The target is the DUF427 domain-containing protein from Arthrobacter.

Target sequence: MGVRIRDLLGRHLGELRYEPTAKRIRGMLDGQTLFDSRKALLVWEPRRVLPTYAVPVGDVSCELVPEASPPAEAGPDQPIELPDVATSAPLLSPTVPFRVHAGAGVALKARMPGSAAAAEAFRPDDADLRDYVIFSFDSLDAWLEEDEEIIGHPRDPYWRVDRRRSSLEVELRLDGHTLASTNRPLLVFETMLPVRYYFPADAVRVTLVPSETRSICPYKGRARYWNVELPEKTYPDLAWTYAEPFIETADLQGLVCFYEERADLLLDGVPQPRRRTPWS

Starting binder sequence: GYLFLFGSDDGEPSELGKKVAKKLKPLVEKALPDDPELRERAKAFVDRVARRANDDFLRLMAKHPEYLARKAIRYAKTGYFSQYFLAFLFSR

This is the structural model for those sequences.
Amino acid sequence: MGVRIRDLLGRHLGELRYEPTAKRIRGMLDGQTLFDSRKALLVWEPRRVLPTYAVPVGDVSCELVPEASPPAEAGPDQPIELPDVATSAPLLSPTVPFRVHAGAGVALKARMPGSAAAAEAFRPDDADLRDYVIFSFDSLDAWLEEDEEIIGHPRDPYWRVDRRRSSLEVELRLDGHTLASTNRPLLVFETMLPVRYYFPADAVRVTLVPSETRSICPYKGRARYWNVELPEKTYPDLAWTYAEPFIETADLQGLVCFYEERADLLLDGVPQPRRRTPWS
Amino acid sequence: GYLFLFGSDDGEPSELGKKVAKKLKPLVEKALPDDPELRERAKAFVDRVARRANDDFLRLMAKHPEYLARKAIRYAKTGYFSQYFLAFLFSR
């Protein structure tokens, strides 16, 4: 009997997973380099879906001081579900702090000489990673892959963001209004995520008001958010645009995407049931 | 679930949201003693979280106030944060 790839991945999400990288990985804190390595590992701690980097202890240029308390959380604070995936353990959402570790190990504080700043790190009790230190991505000022600053988190080499032009007729409706309608959407197929429908700007049928909300995706680039203003009600941050996408996804530039799970979606005129996403 | 279910920008925070904001604002002030503009932006973000975040997120942050304070400061500095964090932050 065949095996769905997502179910294979789901069986191992409760385990520490790692993948060596040939990239030079540097981390910066308070104007100083904490580590500089070409022997880093991309690491997913048990029950985590997003990776960070671990580096060999010998490539670390900072003081590593054990934290006083062990990781407190064995339970699933704010767990997520992946649709249509059986997982071996409850998953930790990306918002769960780095200091929550499902695997055994020693939590560390990484300190630089002459600085009050400290980064969070973890030395897992694992035979393969015993000589490595995992660093919290968010506790550093900057991360470099080769000479380029990376943001958000390291890219997963097995995560895809496929964009395809389509003639599918897509309409979104909310509270009796058409939000957007087109027969030339850009469809975005992202690993483990439902399809997203990106509209040409001229296909939007409602007033979009700039929000001050900004986000960044390590795969797609920088996004600006829009409030959707209807005569009866304003929906904050209901839509986004990648005004400055990364070159790999340049075809997203200027297109508008909505959280369709909060609207009525029609595909070729056929109403769709509302979908679950990991974010809902 | 939905991403913007309550806590409009002009709504009242829940009791839990108020508790989280009360814990976090002193941490922001301690971390940014010499930059009042950045400090005020980070505190404004804390207030926004208090109004818009769901209770599960707020309970988690009440356990880890230093983490959310650091996120608020990073957002105030850069103007950006992870799309995944945004989705969970403002979801039910």

All structures and binding outcomes here are in silico predictions, based on a model's assessment of the interface rather than on measurement.

Trial 1 changes the binder's F to N at position 57, in helix 3, and computed binding goes up. The phenylalanine only rests against target T95, while asparagine keeps that contact and adds a hydrogen bond, so a polar partner seems to suit this threonine. Binder L60 also reaches T95, although binder M61 loses target P97. This design becomes the running best.

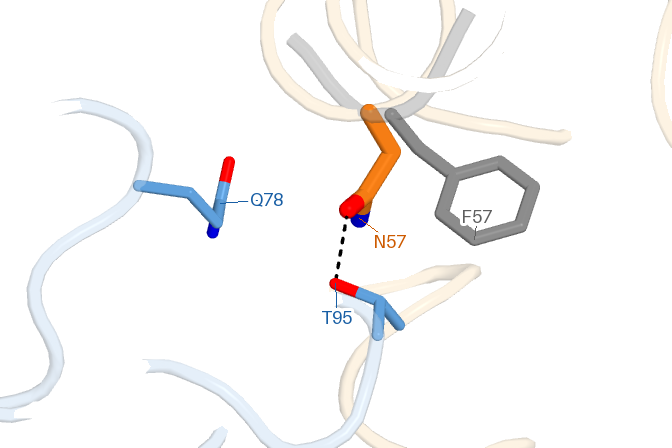
F to N at position 57 beside target Q78 and T95, with the old side chain in gray, the new one in orange and target residues in blue. Dashes in these pictures mark polar contacts in a single prediction; the discussion ignores those that don't recur across predictions.

Trial 2 changes F to N at position 85, in helix 5, for a predicted loss. The ring packs against target T95, but the smaller amide only grazes target P94, T95 and D138. With no hydrogen bond to compensate here, lost nonpolar bulk is the likely cause. F85 stays.

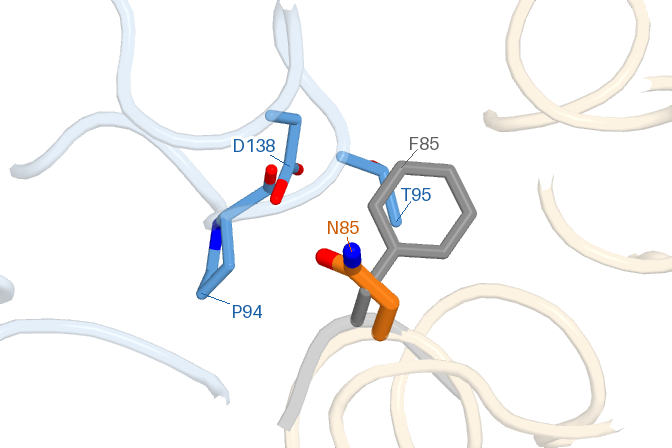
F to N at position 85, with target P94, T95 and D138.

Trial 3 combines F to Y at position 6, F to I at 81 and L to K at 89, and underperforms in silico. Loop residue 81 keeps its backbone hydrogen bonds to target R214 and I216, while positions 6 and 89 hardly meet the target before or after. Binder N57 loses its hold on target T95, which may matter, but the changed residues' own contacts explain little. None is kept.

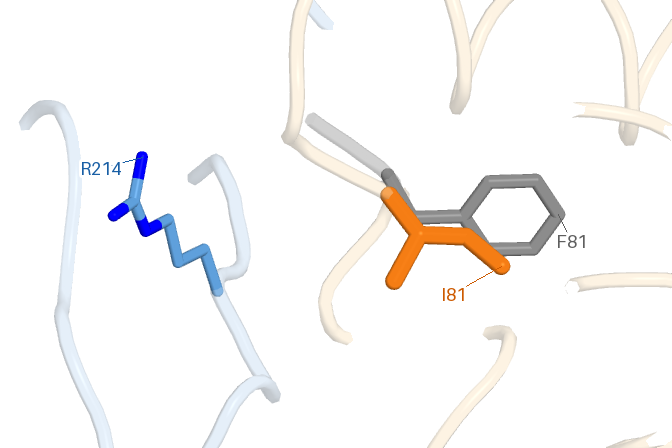
F to I at position 81, with target R214.

Trial 4 makes R to P at position 52, F to S at 85 and A to R at 87. Computed binding goes down. Proline gives up the salt bridge to target D237 and may distort helix 2, and serine scarcely reaches target T95. Binder R87 gains hydrogen bonds to the backbone of target T277 and S280, but the binder shifts and its N57 loses T95. The running best stands.

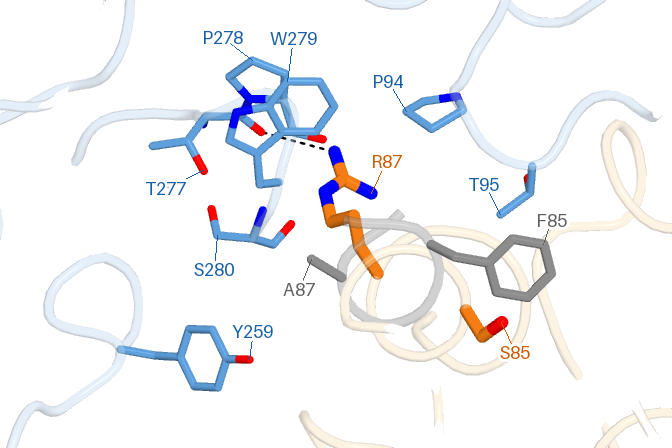
A to R at position 87 and F to S at 85, with target P94, T95, P278, W279 and S280.

Trial 5 brings A to K at position 44, Y to F at 67 and F to I at 81, for a large predicted gain. Alanine in helix 2 makes no lasting contact, whereas the long, positive lysine forms a salt bridge with target E212. In helix 4, tyrosine touches only target P97, while phenylalanine spreads across target T95, V96 and P97, a largely nonpolar stretch that may prefer a ring without a hydroxyl. Position 81 keeps its backbone bonds. The first two changes look the likelier contributors, though neither is tested alone. All three carry forward.

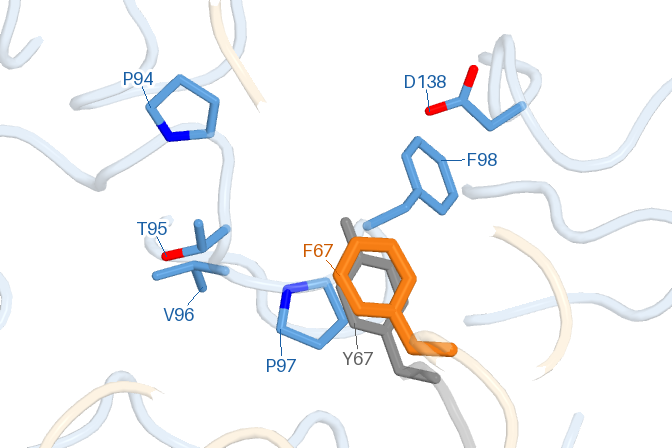
Y to F at position 67, with target T95, V96, P97 and F98.

In trial 6, Y to K at position 2, K to R at 71 and Y to F at 75 together underperform the running best in silico. Binder Y2 lies against target R262, and lysine, perhaps repelled by the like charge, loses that contact. Removing the hydroxyl at 75, in helix 4, removes a hydrogen bond to the backbone of target R214. Arginine at 71 preserves the salt bridge to target D138, so suspicion falls on the other two. The set is dropped.

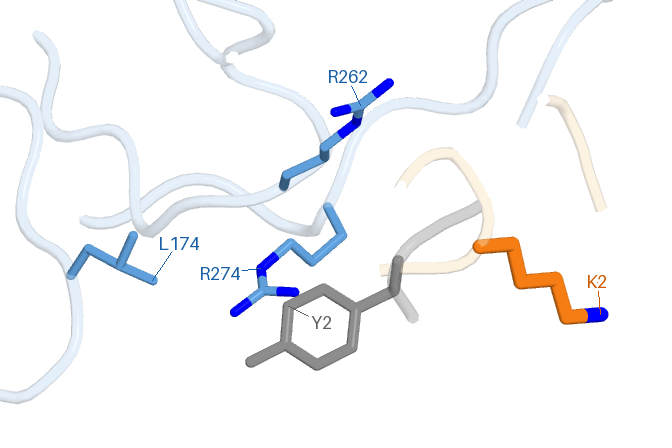
Y to K at position 2, with target L174, R262 and R274.

Trial 7 changes M to F at position 61, in helix 3, and computed binding holds about level. Both hydrophobic side chains lean on target T95, and the ring finds no additional partner. M61 is retained.

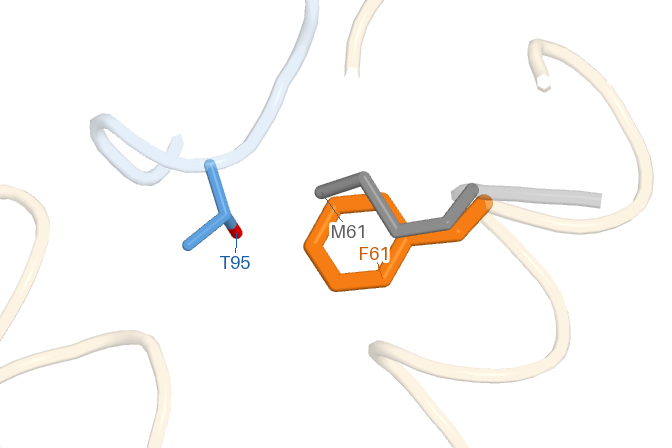
M to F at position 61, with target T95.

Trial 8 makes L to G at position 5, S to D at 82 and Q to E at 83, and outperforms the running best in silico. Serine in the loop only brushes the target, but aspartate fits against target G152 and H153 and hydrogen-bonds to the histidine's backbone and side chain. At the start of helix 5, glutamate keeps glutamine's hydrogen bonds to target I216 and Y242 and adds a salt bridge to target K220, despite the like charge of nearby target E190. Position 5 has little contact either way, so the two acids probably account for the gain. All three changes are kept.

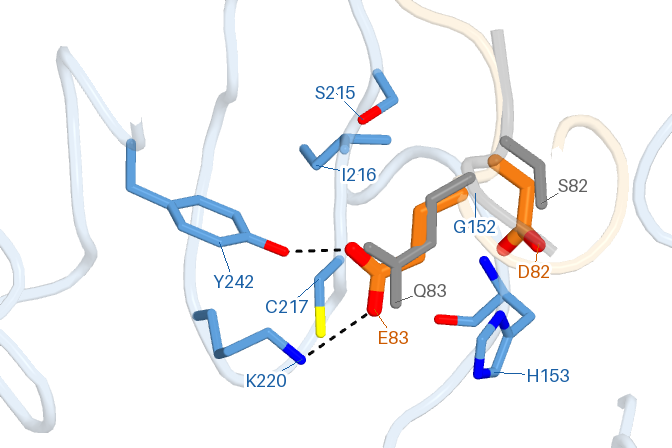
Q to E at position 83 and S to D at 82, with target G152, H153, I216, K220 and Y242.

Trial 9 tries F to Q at position 4, G to W at 5 and F to H at 88, with no clear predicted change. The two loop positions remain essentially off the target. In helix 5, histidine loses target W279 but holds target I80, P94 and P278, suggesting that another flat ring can do much of phenylalanine's job. The running best is unchanged.

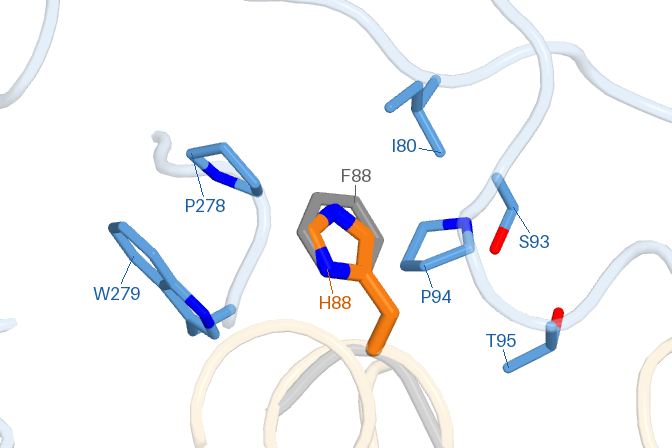
F to H at position 88, with target I80, P94, P278 and W279.

With L to Y at position 3, R to N at 74 and I to V at 81, trial 10 gives a predicted loss. In helix 4, arginine reaches the backbone of target D141, while the shorter asparagine bonds to that of target D138 instead. Binder R70 also loses its salt bridge to target E120. Position 3 stays out of contact and valine keeps the backbone bonds at 81, so the rearranged helix 4 contacts are a plausible cause. Nothing carries forward.

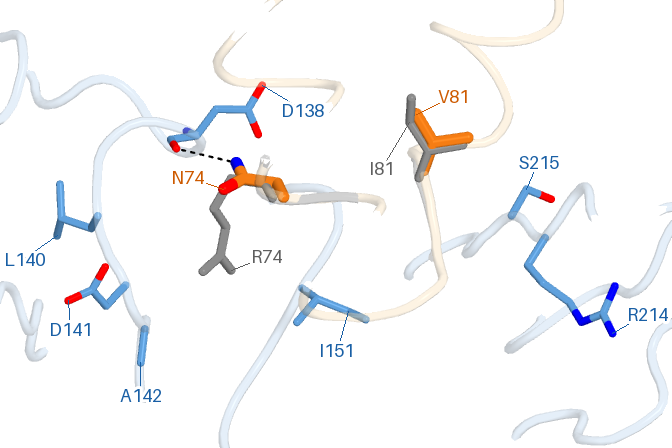
R to N at position 74 and I to V at 81, with target D138, D141, R214 and S215.

Trial 11 changes D to E at position 82, F to Y at 88 and S to L at 91, and computed binding drops. Glutamate keeps the charge but seems too long, losing the hydrogen bonds to target H153 and approaching the negative target D138. Tyrosine loses target P278 and W279, while leucine, in the terminal loop, trades W279 for target I80 and P278. All three are discarded.

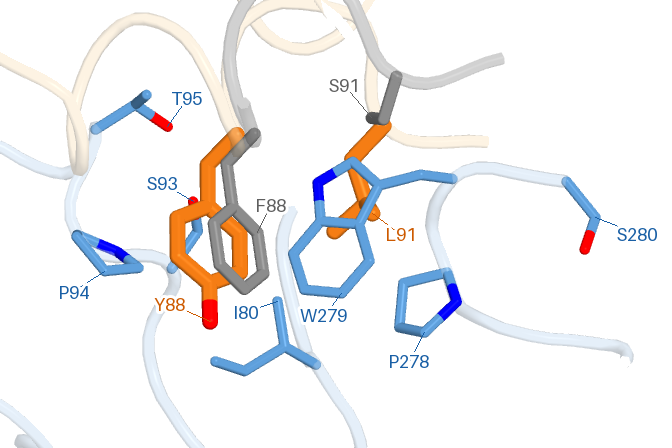
F to Y at position 88 and S to L at 91, with target I80, P94, P278 and W279.

Trial 12 makes F to L at position 6, F to I at 67 and R to Y at 74. The predicted loss is large. Isoleucine retains only target P97 from the stretch that phenylalanine covers, and tyrosine finds no stable replacement for arginine's bond to target D141. Position 6 has little contact to lose, so weakening helix 4 in two places may explain the size of the drop. The running best stays.

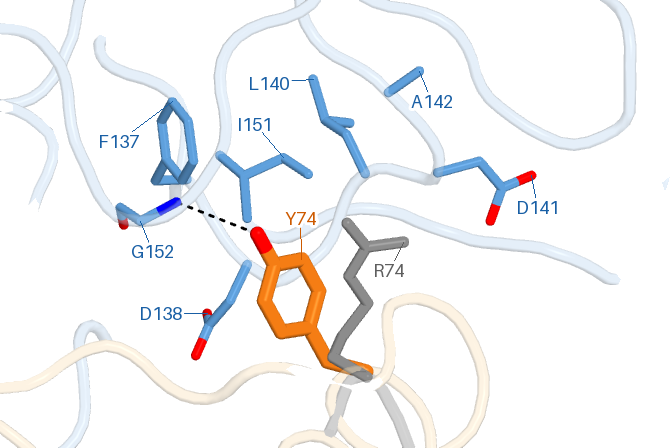
R to Y at position 74, with target D138, L140 and D141.

Trial 13 changes F to T at position 85 and underperforms in silico. The ring packs on target P94 and T95, which threonine only skims. Like asparagine and serine before it, this smaller polar residue appears unable to fill the space. F85 remains.

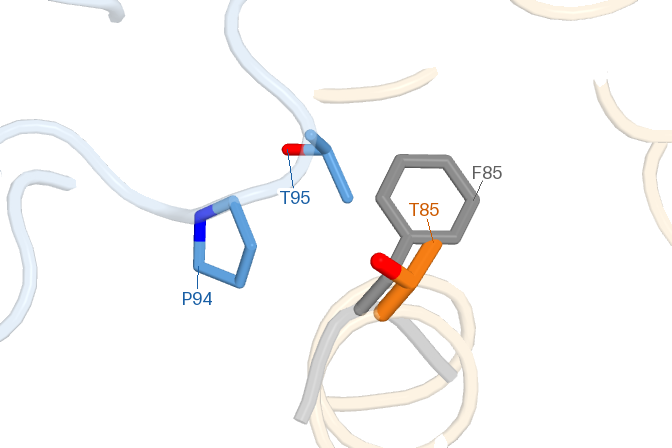
F to T at position 85, with target P94 and T95.

Computed binding goes down in trial 14, which makes K to L at position 71, D to N at 82 and E to R at 83. Leucine still touches target D138 but cannot form lysine's salt bridge. Asparagine replaces the bonds to target H153 with one to the backbone of target G152. Arginine pairs with target E190, but faces the positive target K220 and loses the bond to target Y242. Any of these could contribute, and none is kept.

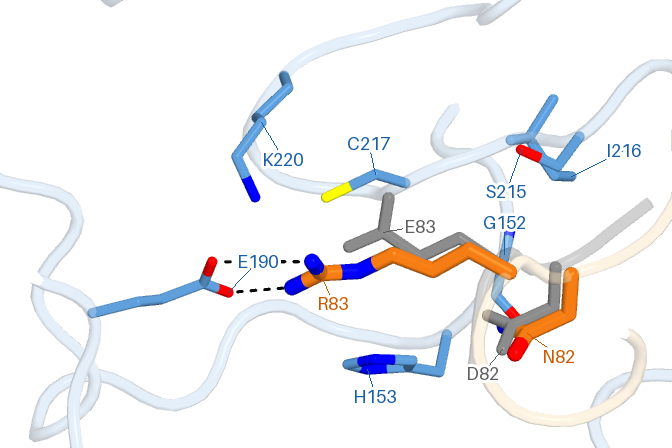
E to R at position 83 and D to N at 82, with target G152, H153, E190 and K220.

Trial 15 combines F to A at position 4, L to M at 86 and F to L at 88, giving a predicted loss. Position 4 stays away from the target, and methionine in helix 5 keeps target T213 and Y225 while adding target S215. Leucine at 88 loses target P278, hinting that a flat ring fits better, though the contacts leave the cause uncertain. These changes are dropped.

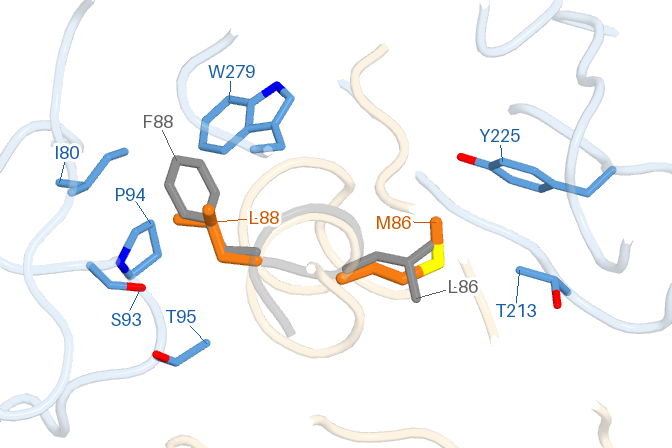
F to L at position 88 and L to M at 86, with target I80, P94, T213, Y225 and W279.

The best design overall comes from trial 8 and far outperforms the start in silico. It carries G5, K44, N57, F67, I81, D82 and E83.

Final binder sequence: GYLFGFGSDDGEPSELGKKVAKKLKPLVEKALPDDPELRERAKKFVDRVARRANDDNLRLMAKHPEFLARKAIRYAKTGYIDEYFLAFLFSR

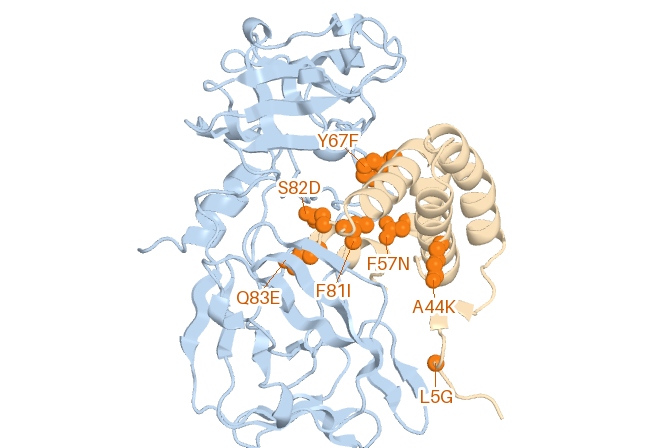
The final complex, with the target in pale blue, the binder in pale orange and side chains that differ from the start as orange spheres.

The predictions favor a binder that covers the target's P94 to P97 stretch with phenylalanines at 67 and 85 and offers target T95 a hydrogen bond from N57. They also favor a flat ring at 88, against target I80, P94 and P278. Position 81 bonds through its backbone, which accommodates F, I or V. Beside it, the preferred residues are a short acid at 82 for target H153 and glutamate at 83 for target K220 and Y242.

Positive side chains serve the target's acidic sites in the modelled interface: binder K44, R52, R70 and K71 pair with target E212, D237, E120 and D138, respectively. Binder R74 and Y75 add hydrogen bonds to the target backbone.

Much of this evidence comes from grouped changes. With that caution, the predictions argue against small polar residues at 85, losing the ring at 67 or 88, replacing R74, lengthening D82 and reversing the charge at 83, and they show little to gain from extra bulk at 5 or 61.